The target is the HP0268 domain-containing protein from Helicobacter: MELKLAKNAHKSKVTTKTTCEDVLKKCTQGINIFYFDKENSHKDMQKACAFFQKAGHSTHLHEVRYGIDEESYIYELHII

The starting antibody Fv, numbered sequentially along each chain, is: VH: QVQLTESGPGLVAPSQSLSITCTVSGFSLTSYPVHWVRQPPGKGLEWLVVINTEGNTEYNSALKSRLSISKDNSKSQVFLKMNSLQTDDTAMYYCAREDFGLYWGQGTTLTVSS VL: DIELTQSPATLSVTPGDSVSLSCRASQSVLQLLHWYQQKSHESPRLLIKYASVLESGIPSRFSGSGSGTDFTLSINSVETEDFGMYFCQQDMSFPFTFGGGTKLEIK

Predicted structure:
């Protein structure tokens, strides 16, 4: 499953693609907080959480806002 | 083993163009973004540009009118072009692989002088 | 642009001392803050990624902390090979920006 990492939350078209498998690998290296672009659908973010839960991790997903506009957000995902 | 090696002209006259090649090994350009960063002698680091895995780019806006980046995935090469060189473009030029932080090449020196 | 301000500009210490280097961001970079070491005539070397995650192969005397706008690199019991320049860098937003650096030098 492909995911888009966030880099400039509201103005850049340049995102870095990753996979749930690669994110899980980063978790084993000690990285436990990830930021994903809003172009990932809510449904896809929920599927990613299910992937990590099946792999034995707890997940906490929420939106981080950076303005008053409801469209100005990125996803913050904690994988424990 | 991951390696990035920059090669360029070394010395260039003002107003001419720079072309620098970053040759990578140990990873695929379809898997990691590559950045260019420069460091004038005795000074700090200035980010220039990125090309991501899909070929999309983002430029430092202060330099965007003079910069161009491209890559050839099959040759494992990333290319930086900078036009209208001035003496204050004299610097060490690095390419770097992004993978949760930057992993740097050894750099290549550019001197812009008459 | 997000400005990163490092302090102090220079730390003069004796081997065996413990030190802390500061990096402050002009706006929140969350945890998207990395630390590099640059020795004379060398390219930068990644030390700490994501504010606090030690890069593989980096000695455990290095550690990082902070989030948002205030970040610290700590070196417990400085060794002679640790002298050089230290830079912080953010990749929260483009352009990526670096701090001005802290020079760690022998007293």
């Amino acid at each position: 499953m492909e995911l888009k990492l966030a880099k400039n939350a509201h103005k850049s078209k340049v995102t870095t693609k990753t996979t749930c498998e690669d994110v899980l690998k980063k978790c084993t290296q000690g990285i436990n907080i990830f930021y994903f672009d809003k172009e990932n659908s809510h449904k896809d973010m929920q599927k990613a959480c299910a992937f990590f839960q099946k792999a034995g991790h707890s997940t906490h997903l929420h939106e981080v806002r950076y303005g008053i506009d409801e469209e100005s957000y990125i996803y913050e995902l904690h994988i424990i | 083993q991951v390696q990035l090696t920059e090669s360029g002209p070394g010395l260039v006259a003002p107003s001419q163009s720079l072309s620098i090649t970053c040759t990578v090994s140990g990873f695929s350009l379809t898997s990691y973004p590559v950045h260019w960063v420069r460091q004038p002698p005795g000074k700090g680091l200035e980010w220039l540009v990125v090309i991501n895995t899909e070929g999309n780019t983002e430029y430092n806006s202060a330099l965007k009118s003079r910069l161009s980046i491209s890559k050839d995935n099959s040759k494992s090469q990333v290319f930086l072009k900078m036009n209208s060189l001035q003496t204050d473009d004299t610097a060490m030029y690095y390419c770097a692989r992004e993978d949760f932080g930057l992993y740097w090449g050894q750099g290549t020196t550019l001197t812009v002088s008459s | 642009d997000i400005e990163l301000t490092q302090s102090p500009a220079t730390l003069s210490v004796t081997p065996g001392d413990s030190v802390s280097l500061s990096c402050r961001a002009s706006q929140s970079v969350l945890q998207l803050l990395h630390w590099y070491q640059q020795k004379s005539h060398e390219s930068p070397r990644l030390l700490i990624k994501y504010a606090s995650v030690l890069e593989s192969g980096i000695p455990s005397r290095f550690s990082g902390s902070g989030s948002g706008t205030d970040f610290t690199l700590s070196i417990n019991s400085v060794e002679t090979e640790d002298f050089g320049m230290y830079f912080c860098q953010q990749d929260m937003s483009f352009p990526f920006t670096f701090g001005g650096g802290t020079k760690l030098e022998i007293k």

All structures and binding changes described here are computational predictions, not measurements.

## Candidate 1: VL L32I/M92L

VL Leu32, in CDR-L1, rests against target Tyr35, while VL Met92, in CDR-L3, only grazes target Lys7, Asn8 and Ile74. If L32I/M92L is introduced, binding is predicted to improve, and this candidate becomes the current lead.

VL Ile32 keeps the Tyr35 contact. VL Leu92 settles against target Ala6 and Tyr66 and forms a backbone hydrogen bond with Asn8. Further hydrogen bonds appear to target Lys7, Thr16 and Tyr66. A branched side chain may seat CDR-L3 better than flexible methionine, though the two mutations are not tested separately.

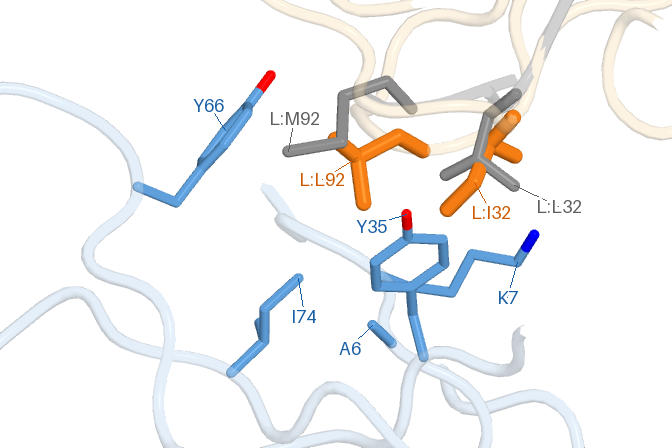
VL M92L and L32I near target Ala6, Lys7, Tyr35, Tyr66 and Ile74, with old side chains gray, new ones orange and target residues blue. Here and below, any dashes link polar atoms that lie close in one sampled model; the description keeps to bonds found in a majority of the models.

## Candidate 2: VH E58D, VL F96L

VH Glu58, in CDR-H2, hydrogen-bonds to target Ser12 and touches Val14. VL Phe96 lies against target Lys7. Modelled in complex with the target, this variant appears to bind more weakly than the current lead and is dropped.

VH Asp58 preserves both contacts, but VL Leu96 has no stable partner, and hydrogen bonds to target Lys7, Gln29 and Tyr66 disappear. Losing the aromatic ring beside Lys7 may contribute, although the shorter acid cannot be ruled out.

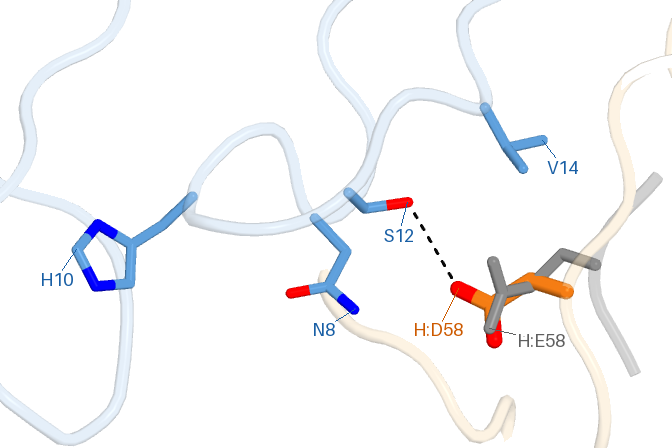
VH E58D with target Asn8, His10, Ser12 and Val14.

## Candidate 3: VH N52I, VL L92V

VH Asn52 hydrogen-bonds to the backbone of target Thr15. VL Leu92 contacts target Ala6 and Tyr66 and pairs with the Asn8 backbone. Under these two mutations, predicted binding is about the same, so the current lead stays.

VH Ile52 trades the hydrogen bond for nonpolar contact with target Val14. The smaller VL Val92 keeps Asn8 and Tyr66 but no longer reaches Ala6. Gains and losses may simply cancel.

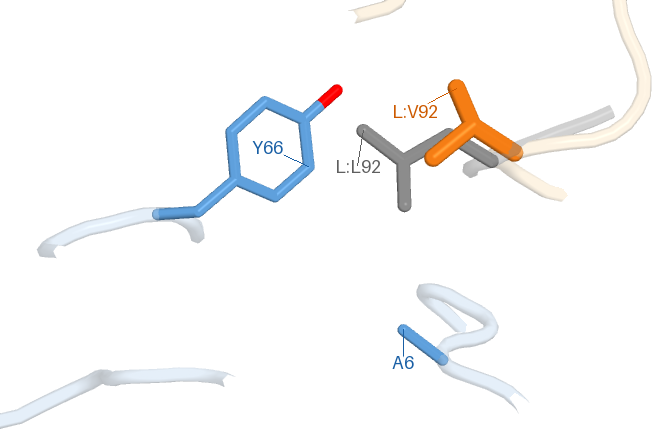
VL L92V with target Ala6 and Tyr66.

## Candidate 4: VL Q31R

VL Gln31 makes only glancing contact with target Ile33 and Tyr35. If Q31R is introduced, binding is expected to weaken, and the mutation is not kept.

VL Arg31 lies more fully against both strand residues. However, VL Ser28 loses its hydrogen bond to target Tyr66, and VL Phe94 loses its hold on target Asn8 and Ala9. The long arginine may gain local contact at the cost of shifting the surrounding loops.

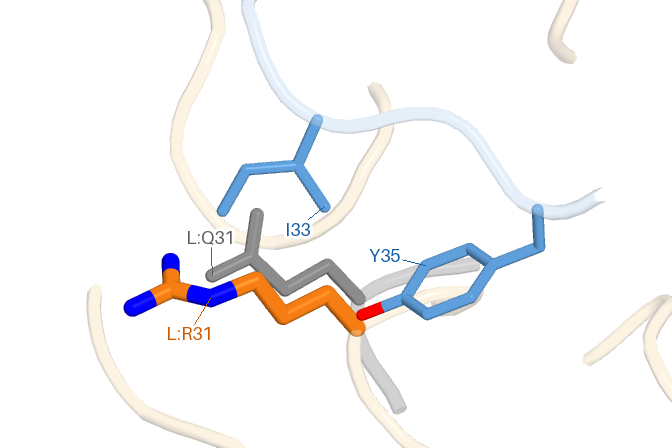
VL Q31R with target Ile33 and Tyr35.

## Candidate 5: VH N52D

This candidate changes only VH Asn52, the hydrogen-bond partner of the target Thr15 backbone. The modelled N52D variant appears to be a stronger binder and becomes the current lead.

VH Asp52 keeps that bond and adds contact with target Val14. VH Val50 also reaches Val14, and VH Asn56 meets both Lys13 and Val14, although VH Glu54 and VL Phe94 each give up an interaction. Aspartate is nearly the same shape as asparagine, and its negative charge plausibly suits a stretch of target flanked by Lys13 and Lys17.

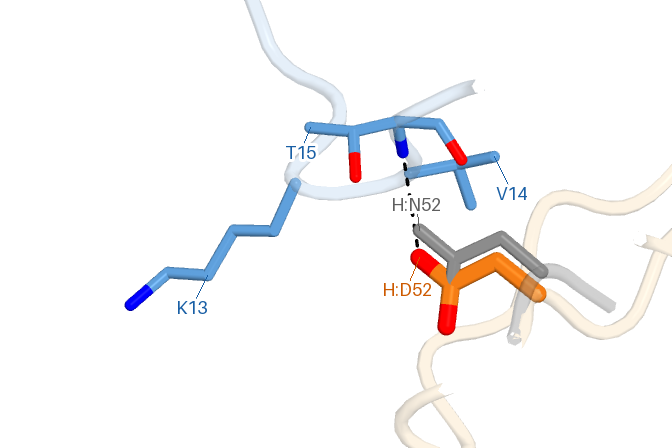
VH N52D with target Lys13, Val14 and Thr15.

## Candidate 6: VH D52G, VL S93A

VH Asp52 engages target Val14 and Thr15, and VL Ser93 hydrogen-bonds to target Asn8. Under these mutations, predicted binding is much worse, and the current lead stands.

VH Gly52 only skims Val14, VL Ala93 hardly reaches Asn8 or Ala9, and VH Glu98 lets go of target Thr16. Each mutation removes a hydrogen-bonding group, so either or both could be responsible.

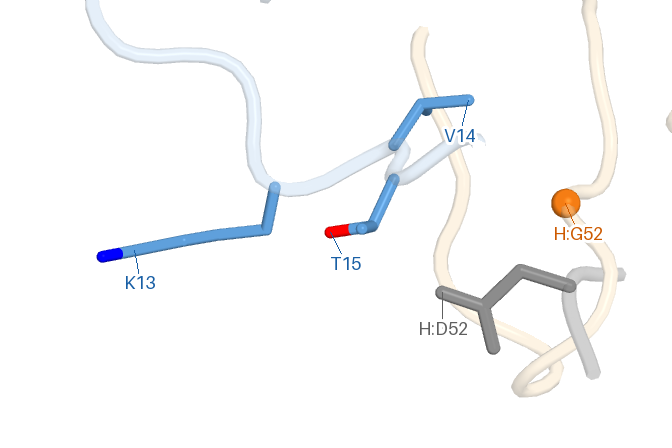
VH D52G with target Lys13, Val14 and Thr15.

## Candidate 7: VH D52L, VL Y50N

Here the change to VH Asp52, beside target Val14 and Thr15, is paired with one at VL Tyr50, which leans on target Tyr35. If both are introduced, binding is predicted to weaken sharply, so neither is kept.

VH Leu52 cannot hydrogen-bond through its side chain and makes little contact with Val14. The salt bridge from VH Glu54 to target Lys17 also goes. VL Asn50 leaves Tyr35 and merely brushes target Ile31 and Ile33. The pair probably loosens two separate patches.

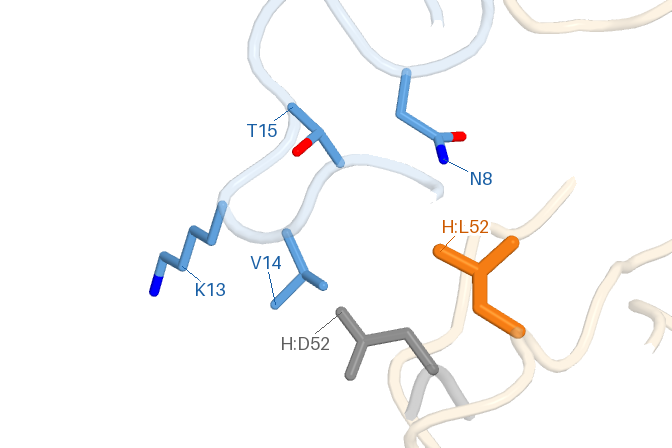
VH D52L with target Asn8, Lys13, Val14 and Thr15.

## Candidate 8: VH D99L/F100L

In CDR-H3, VH Asp99 forms a salt bridge with target Lys26 while sitting near the like-charged Asp22. VH Phe100 nestles among target Leu5, Lys26, Ile31 and Phe34. The modelled D99L/F100L variant looks like a far weaker binder and is set aside.

VH Leu99 touches Leu5, and VH Leu100 retains only Lys26. Relieving the repulsion from Asp22 apparently cannot make up for a lost salt bridge and a poorly filled hydrophobic patch.

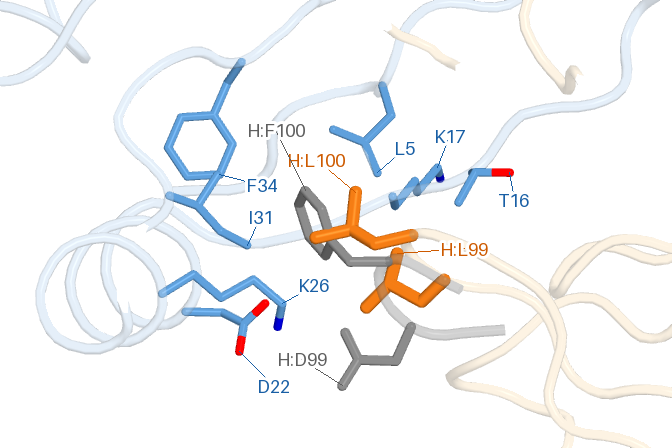
VH F100L and D99L with target Leu5, Thr16, Lys17, Asp22, Lys26, Ile31 and Phe34.

## Candidate 9: VL S93F/F96R

VL Ser93 hydrogen-bonds to target Asn8, while VL Phe96 now makes only marginal contact with target Lys7. Under S93F/F96R, computed binding is worse, and the current lead is retained.

VL Phe93 gives up the hydrogen bond and touches target Ala9. VL Arg96 contacts Lys7 and bonds to its backbone, but VL Asp91 loses its own bond there. The new interactions seem only to replace old ones, while bringing a positive charge beside a lysine.

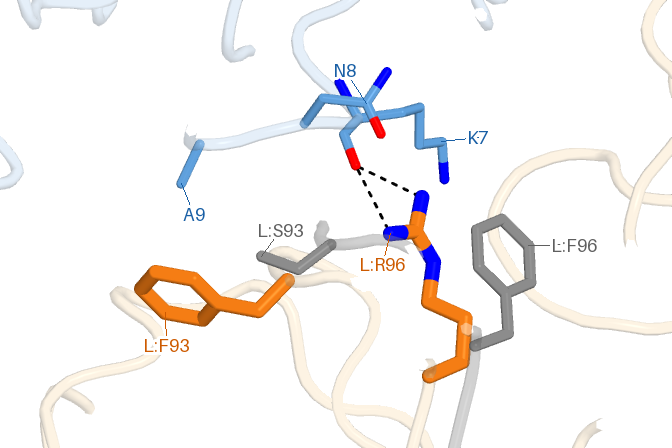
VL S93F and F96R with target Lys7, Asn8 and Ala9.

## Candidate 10: VH D99G, VL I32T

VH Asp99 pairs with target Lys26 near Asp22, and VL Ile32 touches target Tyr35. If these mutations are introduced, binding is expected to fall steeply, and the candidate is dropped.

VH Gly99 has no lasting target contact. VL Thr32 still meets Tyr35, but VL Tyr50 no longer does. The missing salt bridge is a likely cause, with a more flexible CDR-H3 and a more polar residue beside Tyr35 as possible contributors.

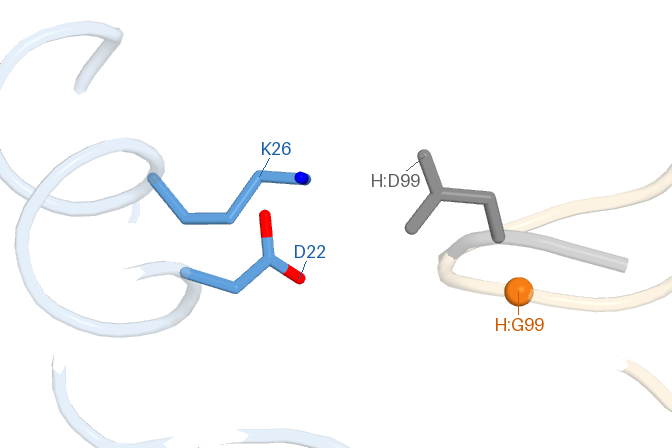
VH D99G with target Asp22 and Lys26.

## Candidate 11: VH D52F, VL D91Q

VH Asp52 holds target Val14 and Thr15, and VL Asp91 has a backbone hydrogen bond with target Lys7. In the model, this variant appears to bind far more weakly and is not pursued.

The predicted complex is too uncertain to assign new contacts. A bulky ring might crowd the Val14 loop, and removing two acids might reduce attraction to nearby target lysines, but both ideas are speculative.

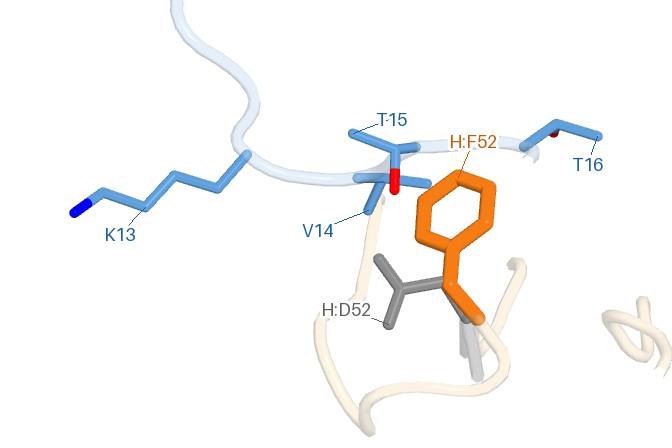
VH D52F, overlaid on the earlier design's pose, with target Lys13, Val14, Thr15 and Thr16.

## Candidate 12: VH F100S, VL S93L

VH Phe100 contacts target Leu5, Lys26, Ile31 and Phe34, and VL Ser93 bonds to target Asn8. Under this pair, predicted binding is much worse, leaving the current lead in place.

VH Ser100 scarcely reaches Lys26 and Ile31. VL Leu93 exchanges its hydrogen bond for contact with target Tyr66. As in candidate 8, the hydrophobic patch seems to need a large ring, though a second mutation again prevents a clean attribution.

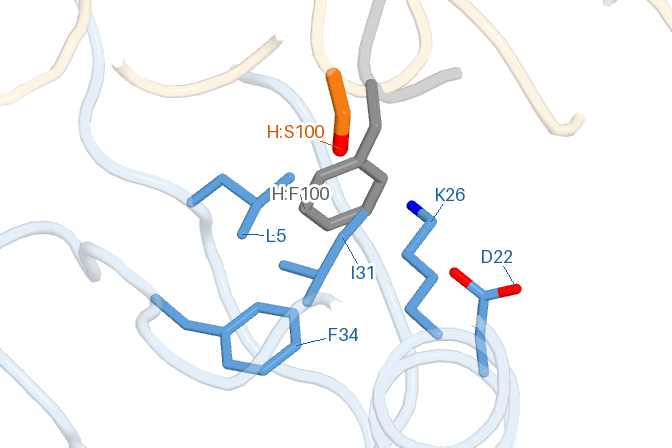
VH F100S with target Leu5, Asp22, Lys26, Ile31 and Phe34.

## Candidate 13: VL V53I

VL Val53, in CDR-L2, sits against target Gly30 and Ile31. If V53I is introduced, binding is predicted to weaken greatly, so valine stays.

VL Ile53 touches the same residues, while VL Lys49 loses its hydrogen bond to target Gln29 and VH Glu98 loses packing against target Thr16. The extra carbon may disturb a close fit, but the contacts do not fully explain so large an effect.

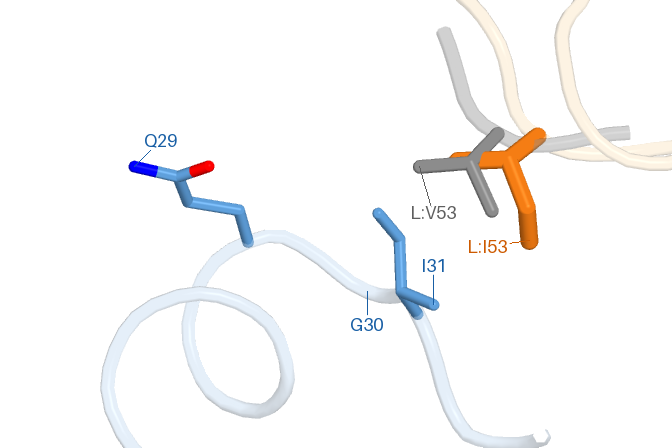
VL V53I with target Gln29, Gly30 and Ile31.

## Candidate 14: VH E58L

VH Glu58 hydrogen-bonds to target Ser12 and lies against both Ser12 and Val14. The modelled E58L variant appears to bind more strongly and becomes the current lead.

VH Leu58 keeps the packing without the hydrogen bond. VL Asp91 gains a salt bridge with target Lys7, and VL Phe94 gains backbone hydrogen bonds with target Asn8 and His10. A nonpolar side chain probably suits Val14 better than an acid, which is costly to bury, and may let the target loop settle against CDR-L3.

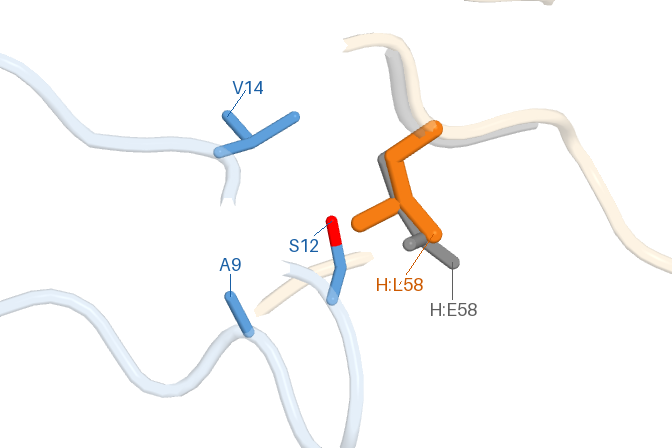
VH E58L with target Ala9, Ser12 and Val14.

## Candidate 15: VH N56W

VH Asn56 touches target Lys13 and Val14. Under N56W, predicted binding is essentially unchanged, and the current lead is kept.

VH Trp56 meets the same residues and finds no new partner. The position seems to have room for a large ring without rewarding it.

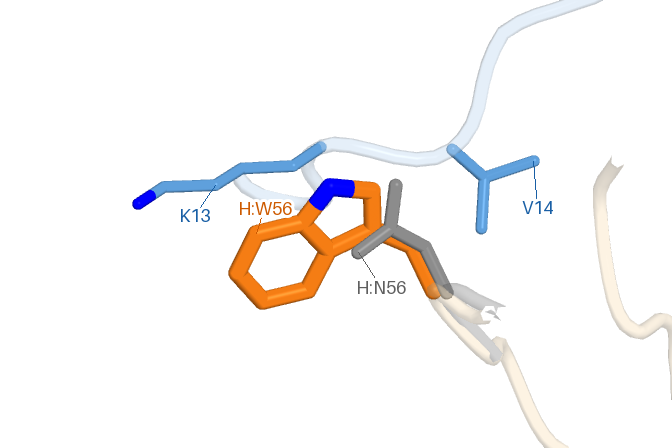
VH N56W with target Lys13 and Val14.

## Candidate 16: VH N56E, VL D91Y

VH Asn56 lies by target Lys13 and Val14, and VL Asp91 holds target Lys7 through a salt bridge and a backbone hydrogen bond. If both mutations are introduced, binding is expected to weaken markedly, and the candidate is dropped.

VH Glu56 keeps the same contacts, whereas VL Tyr91 loses both interactions and only grazes target Leu5 and Lys7. Since VH position 56 tolerates tryptophan, D91Y is the likelier cause, though it is not tested alone.

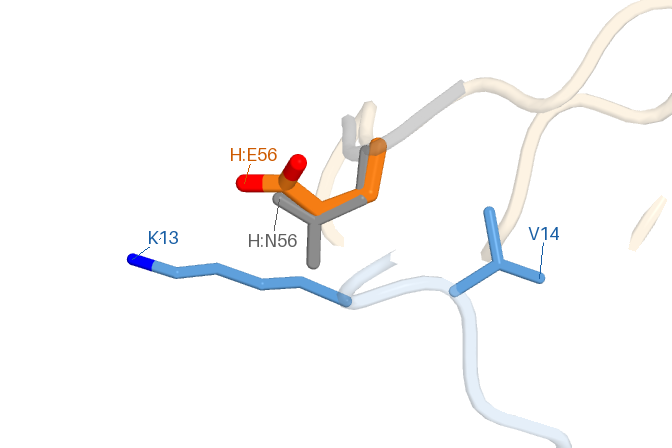
VH N56E with target Lys13 and Val14.

## The resulting design

Candidate 14 is the best overall, carrying VH N52D/E58L and VL L32I/M92L. It is predicted to bind far better than the starting antibody, with a confidently modelled interface.

Its sequence is: VH: QVQLTESGPGLVAPSQSLSITCTVSGFSLTSYPVHWVRQPPGKGLEWLVVIDTEGNTLYNSALKSRLSISKDNSKSQVFLKMNSLQTDDTAMYYCAREDFGLYWGQGTTLTVSS VL: DIELTQSPATLSVTPGDSVSLSCRASQSVLQILHWYQQKSHESPRLLIKYASVLESGIPSRFSGSGSGTDFTLSINSVETEDFGMYFCQQDLSFPFTFGGGTKLEIK

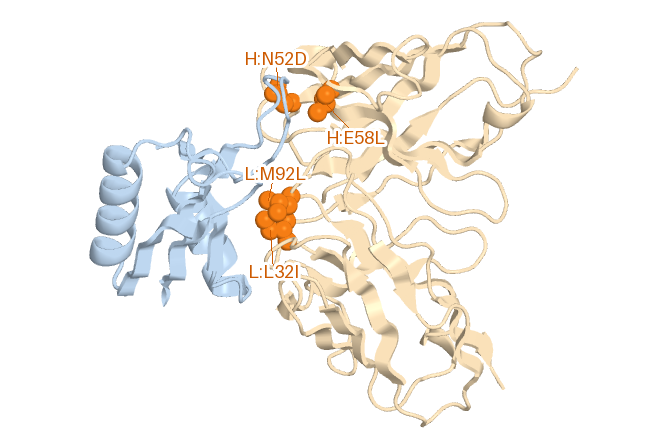
The final complex, with the target pale blue, the binder pale orange and the side chains that differ from the start as orange spheres.

## What this target wants from a binder

The predictions favor acids facing the target's lysines: VL Asp91 and VH Glu98 at Lys7, VH Glu54 at Lys17, and VH Asp99 at Lys26. Along the target loop from Ser12 to Thr15, they favor a small hydrogen-bonding acid at VH 52 and a nonpolar leucine at VH 58, each supported by a single mutation. VH 56 appears more permissive.

The favored hydrophobic contacts are VH Phe100 among target Leu5, Ile31 and Phe34, VL Ile32 and Tyr50 against target Tyr35, and a compact VL Val53 against target Gly30 and Ile31. In CDR-L3, VL Leu92 and Phe94 combine packing with backbone hydrogen bonds to the target loop around Asn8.

The predictions argue against enlarging VL Val53 or placing arginine at VL 31. On the less direct evidence of paired mutations, they also disfavor shrinking VH Phe100, replacing VL Ser93, or removing the acids at VH 52, VH 99 and VL 91. An added contact appears worthwhile only when the surrounding interface holds together.